# Designing a minibinder against a Helicobacter CheX-like domain

The starting design is an 84-residue minibinder that cannot be placed on its target with any confidence. That target is a chemotaxis phosphatase CheX-like domain-containing protein from Helicobacter, possibly just one domain of it.

Target sequence: MDIIHNSFFDVVQKSISKTPHDSIMPLKRGYLSRISMVGAHNDVFLLFNKAFLRIFCVDFLGEENPSEQALEDMAKELANLVVGRAKVMTQELGKHFNISTPEYLGHRLIKNYDHGLHFRLKQGRCSIYMRRVH

Starting binder: MSPRRRRLRRRAAGRLESLLEWQFEEGSGNSEIFLRALRFVFGGVPRRGRRVIDRIRVDRRGRIRRDPELLREIIEALREVERQ

Predicted starting complex, target first:
Amino acid sequence: MDIIHNSFFDVVQKSISKTPHDSIMPLKRGYLSRISMVGAHNDVFLLFNKAFLRIFCVDFLGEENPSEQALEDMAKELANLVVGRAKVMTQELGKHFNISTPEYLGHRLIKNYDHGLHFRLKQGRCSIYMRRVH
Amino acid sequence: MSPRRRRLRRRAAGRLESLLEWQFEEGSGNSEIFLRALRFVFGGVPRRGRRVIDRIRVDRRGRIRRDPELLREIIEALREVERQ
């Protein structure tokens, strides 16, 4: 979890020059992406509200009124960036895992997770959930 | 183009420059969002920006293929936008 937390902060700071805040309030419904840490036996779920994704679409892409497709694409790219950065940080500690292609699961309720991290960026919310896989 | 939108492009160019060094060194990135960001930054731009976008190659997994010479050209084009 600490590596995922630090990776999330790095991604937000490098991508849009903003610093997110830790939150104790979990986001339970929103735009949901899944990416697997292959070999580490974890699925990582990233859940965003629209406001969070819009911040990225505006600041990174200049898209002030993003389509639903743009929001879905951004949810997948953020999953790729966050877990991809976590892979590099883990390699610096002498451990390796591969990452899957991110999958967009829809705007839905999150279920069946072991641990969660929660973040806030203005009106934007993001929660990152991890689930162990066999 | 509005002054606000020009400022957004300049800022995005700087952020994209920093992110490119990070992404290409780390070997990660989704080509769709990256290319869309480049098109935003280079929208209405000199021919250099258009040429570098056309040379970007994407592997079978949708990841941008590593090309140090092209990366340098993209960074230089981004710096031109930042100076505007």

All structures and binding effects here are computed predictions, and experiments might show otherwise. Each variant mutates the current lead, the best binder design so far.

## 1. A37V

What does A37V do in the binder's second helix?

It is predicted to be deleterious, so the starting design stays. Neither design docks reliably, leaving no contacts to explain why.

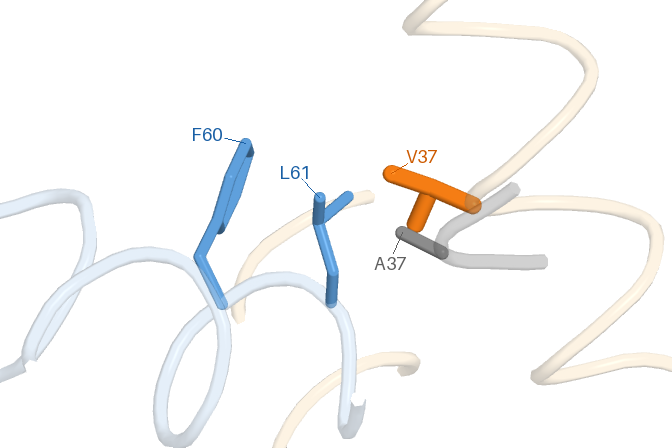
A37V with target F60 and L61, showing the old side chain in gray, the new in orange and target residues in blue. Each close-up shows one of several predicted models, with close polar atoms joined by dashes; a bond that most other predictions lack is treated as absent in the text.

## 2. L16F

How does L16F fare in the first helix?

This mutation is also predicted to be deleterious and is dropped. The binder's placement remains uncertain, so the cause is unclear.

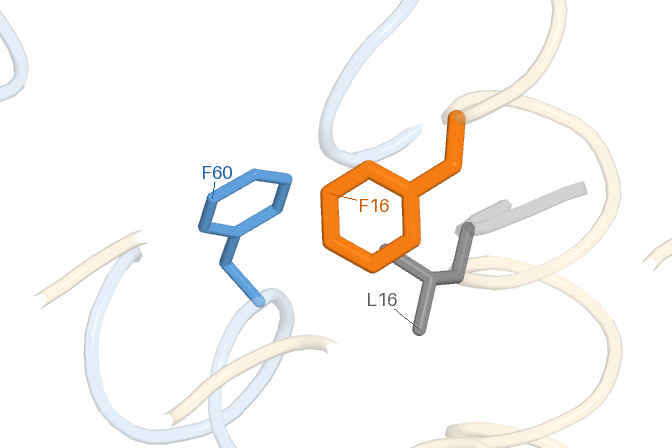
L16F with target F60.

## 3. N30W

What follows from N30W, in the loop between these helices?

The variant is predicted to be beneficial and becomes the current lead. The binder now adopts a defined pose, yet its W30 makes no consistent target contact, so direct contacts do not explain the gain.

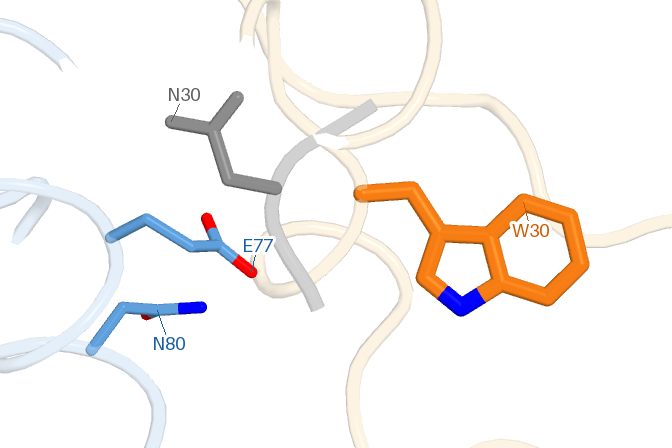
N30W with target E77 and N80.

## 4. E32T and R61H

What happens with E32T in the second helix and R61H in a later loop?

The pair is predicted to be neutral and is not kept. Threonine loses a faint contact with target D73, while histidine grazes target T101 as arginine did. Both positions appear peripheral in this pose.

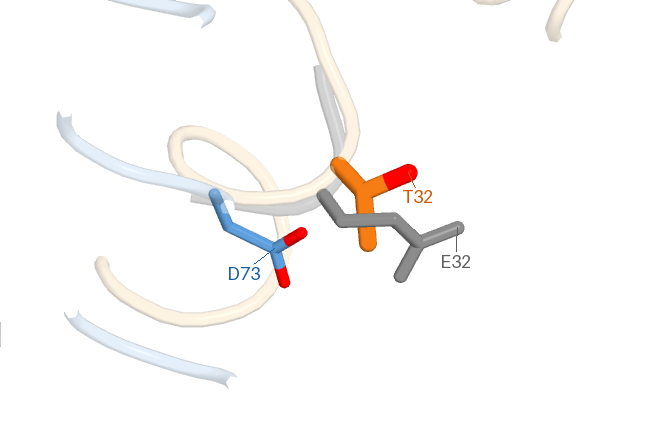
E32T with target D73.

## 5. I33K and R36M

How does the second helix take I33K together with R36M?

The combination is predicted to be strongly deleterious. In the current lead, I33 rests against target D73, M74 and E77, while R36 lies against target L61 and A70 and forms a salt bridge with E63. The variant has no reliable pose, and either mutation could be responsible.

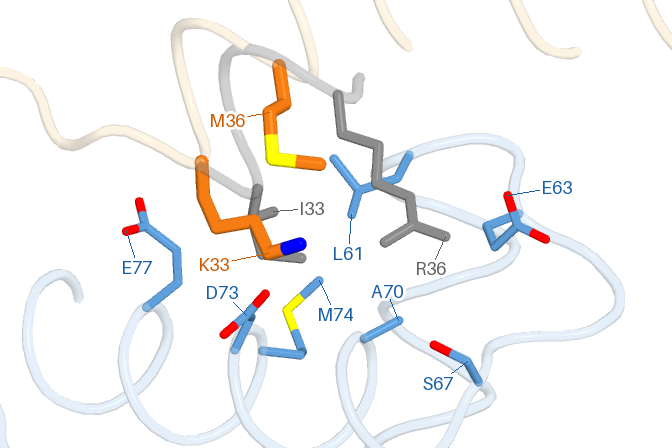
I33K and R36M with target L61, E63, A70, D73, M74 and E77.

## 6. R63V

What is the effect of R63V in the second strand?

It is predicted to be deleterious. Arginine only brushes target T101, and valine has no lasting contact. So small a difference hardly explains the result.

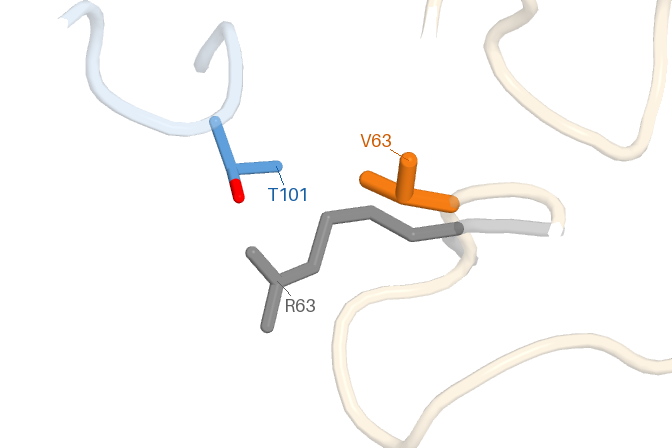
R63V with target T101.

## 7. R15I

Where does R15I, in the first helix, leave the design?

This change is predicted to be strongly deleterious. Binder R15 forms a salt bridge with target D59, hydrogen-bonds to S17 and the I16 backbone, and lies against I16 and F60. Isoleucine removes a possible repulsion from target K18 but cannot make those polar bonds, which probably explains why the pose becomes uncertain.

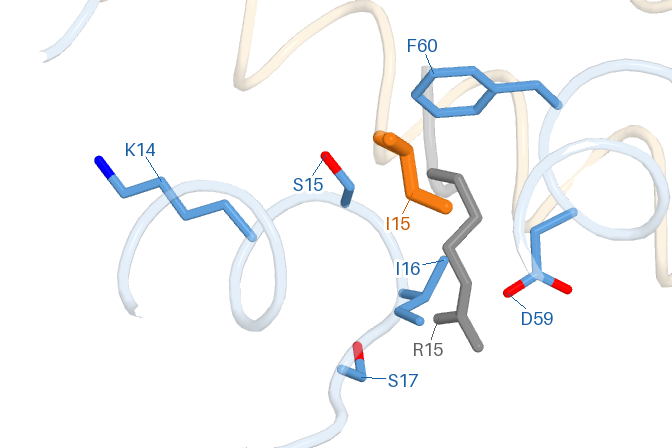
R15I with target I16, S17, D59 and F60.

## 8. W22R

How does W22R, further along that helix, compare?

The mutation is predicted to be deleterious. Tryptophan spreads across target D10, V11, K14 and R85. Arginine gains a salt bridge with D10 but sits near positive K14 and R85, and binder L16 loses its packing against target F60. Lost packing and repulsion likely outweigh the new ion pair.

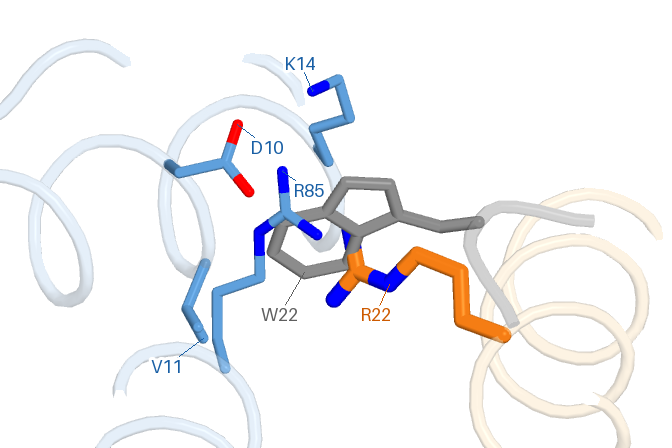
W22R with target D10, V11, K14 and R85.

## 9. G29F and R61D

What comes of pairing the loop mutations G29F and R61D?

Together they are predicted to be beneficial, and both join N30W in the current lead. Glycine only skims target E77 and N80, whereas phenylalanine settles against hydrophobic L81. Binder W30 gains packing and a backbone hydrogen bond with target E77, as binder S31 loses its bond to that residue.

Binder position 61 still just grazes target T101. The new loop contacts are a plausible cause, but neither mutation is tested alone.

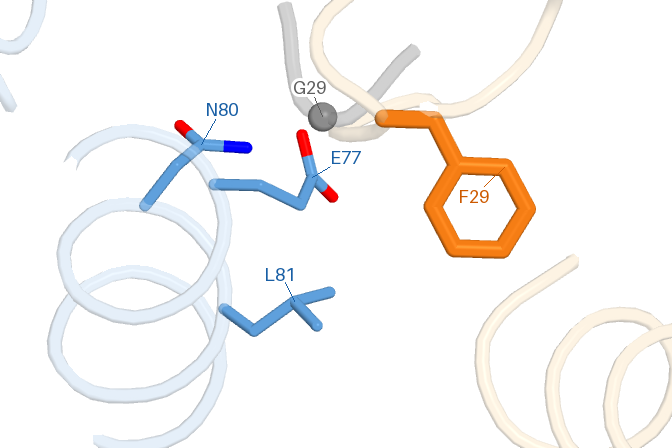
G29F with target E77, N80 and L81.

## 10. I33K

What does I33K do by itself in the second helix?

Alone, it is predicted to be strongly deleterious, and the binder again loses its defined placement. Lysine might seem suited to acidic target D73 and E77, but isoleucine packs against them and M74. The site apparently favors a nonpolar fit over an opposite charge.

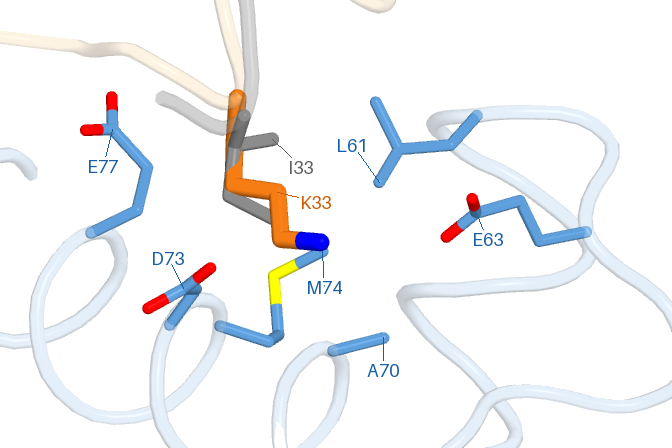
I33K with target D73, M74 and E77.

## 11. R63Y

How does the second strand respond to R63Y?

The swap is predicted to be neutral, and arginine stays. Tyrosine preserves the hydrogen bonds to target N80 and the S100 backbone that arginine makes in the current lead, which may explain the tolerance. It adds packing against N80 and T101. Binder D61 also gains packing with target T101, while binder L19 loses it with target S15.

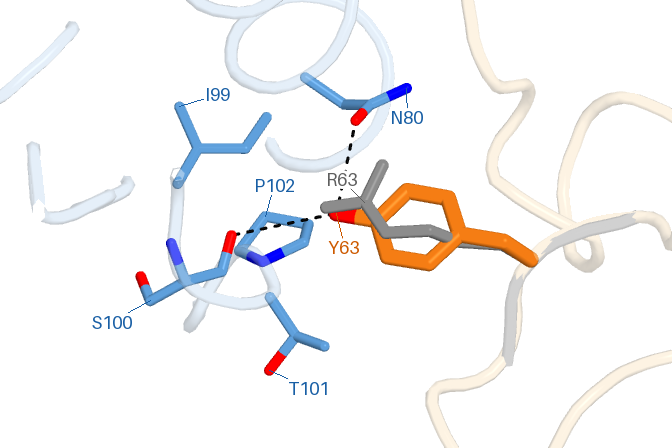
R63Y with target N80, S100 and T101.

## 12. F29W and R63K

What results from F29W in the loop plus R63K in the strand?

This variant is predicted to be deleterious. Tryptophan gives up phenylalanine's packing against target L81 and only skims E77 and N80. Lysine loses the hydrogen bonds to target N80 and S100, and binder R11 stops packing against target D59. Any of these losses could contribute.

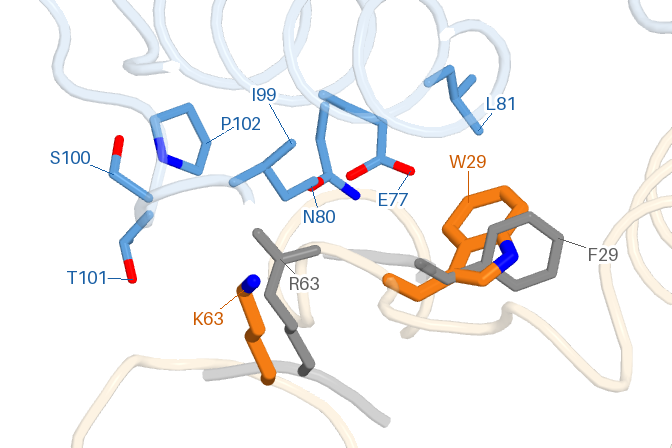
F29W and R63K with target E77, N80, L81, S100 and T101.

## 13. R11A and Q23M

How do R11A and Q23M fare together in the first helix?

They are predicted to be deleterious. Methionine packs against target L81, which glutamine scarcely reaches, but alanine loses the salt bridge and packing with target D59. Binder R15 gains packing with D59 while losing its hydrogen bonds to target I16 and S17, and binder R4 loses its salt bridge to target E64. The polar losses may outweigh the added packing.

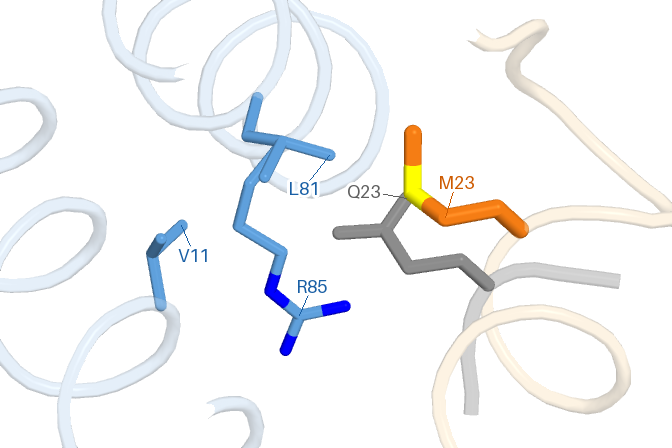
Q23M with target V11, L81 and R85.

## 14. G27V

What does G27V change in the loop after the first helix?

It is predicted to be beneficial and is carried into the current lead. Glycine has no stable target contact, while valine rests on target G84. Since G84 lacks a side chain, it plausibly leaves room for a compact nonpolar group.

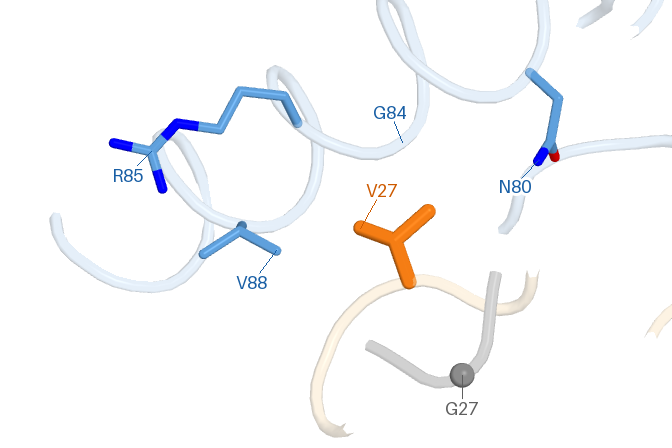
G27V with target N80, G84, R85 and V88.

## 15. Q23R

What is the outcome of Q23R in the first helix?

The mutation is predicted to be deleterious. Glutamine lightly touches target R85 and V88, whereas arginine brings a like charge close to R85. That repulsion probably outweighs new packing between binder L8 and target G62.

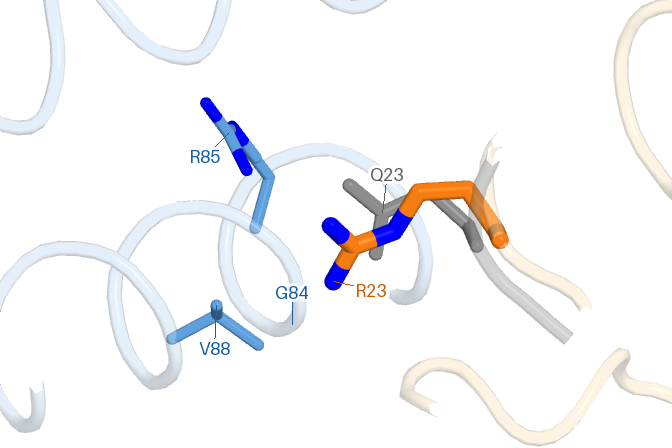
Q23R with target G84, R85 and V88.

## 16. R11V and W22L

How does the first helix handle R11V combined with W22L?

The pair is predicted to be strongly deleterious. Valine loses the salt bridge and packing with target D59. Leucine still packs against target K14 and R85 and adds a backbone hydrogen bond with R85, but no longer covers D10 and V11.

Binder R15 trades its hydrogen bond to target S17 for contacts with S15 and D59, and binder S18 loses its bond to the target K14 backbone. Disturbing two separate patches may explain the large effect, though each mutation's share is unknown.

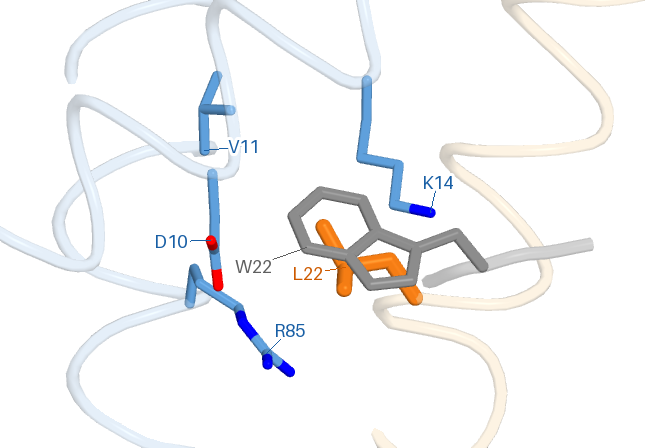
W22L with target D10, V11, K14 and R85.

## What this target wants

The best design is variant 14, which carries G27V, G29F, N30W and R61D. Together they are predicted to be strongly beneficial relative to the start.

Final binder: MSPRRRRLRRRAAGRLESLLEWQFEEVSFWSEIFLRALRFVFGGVPRRGRRVIDRIRVDRDGRIRRDPELLREIIEALREVERQ

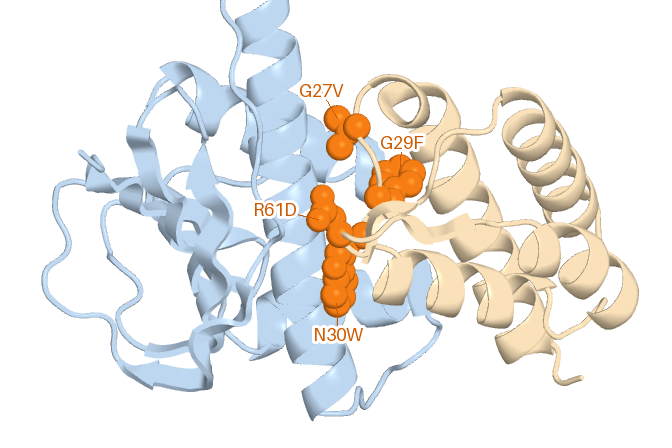
The final complex, with the target pale blue, the binder pale orange and side chains that differ from the start as orange spheres.

On the binder's first helix, the predictions favor arginine at 15 for target D59, I16 and S17, and a broad aromatic ring at 22 across target D10, V11, K14 and R85. Arginine at 11 also appears useful, though it is only mutated in pairs. Binder A12, L16, L19, A37 and F40 supply nonpolar packing around target F60 and L61.

In the binder's loop, they favor valine at 27 against target G84 and probably phenylalanine at 29 against target L81. They also favor tryptophan at 30, which ends up against target D73, K76 and P102. On the second helix, nonpolar I33 fits against target M74 and its acidic neighbors, while binder R36 pairs with target E63. At binder position 63, arginine or tyrosine can hydrogen-bond to target N80 and S100.

The predictions argue against lysine at 33, isoleucine at 15, valine at 63, and arginine at 22 or 23, where it meets the positive charge of target R85.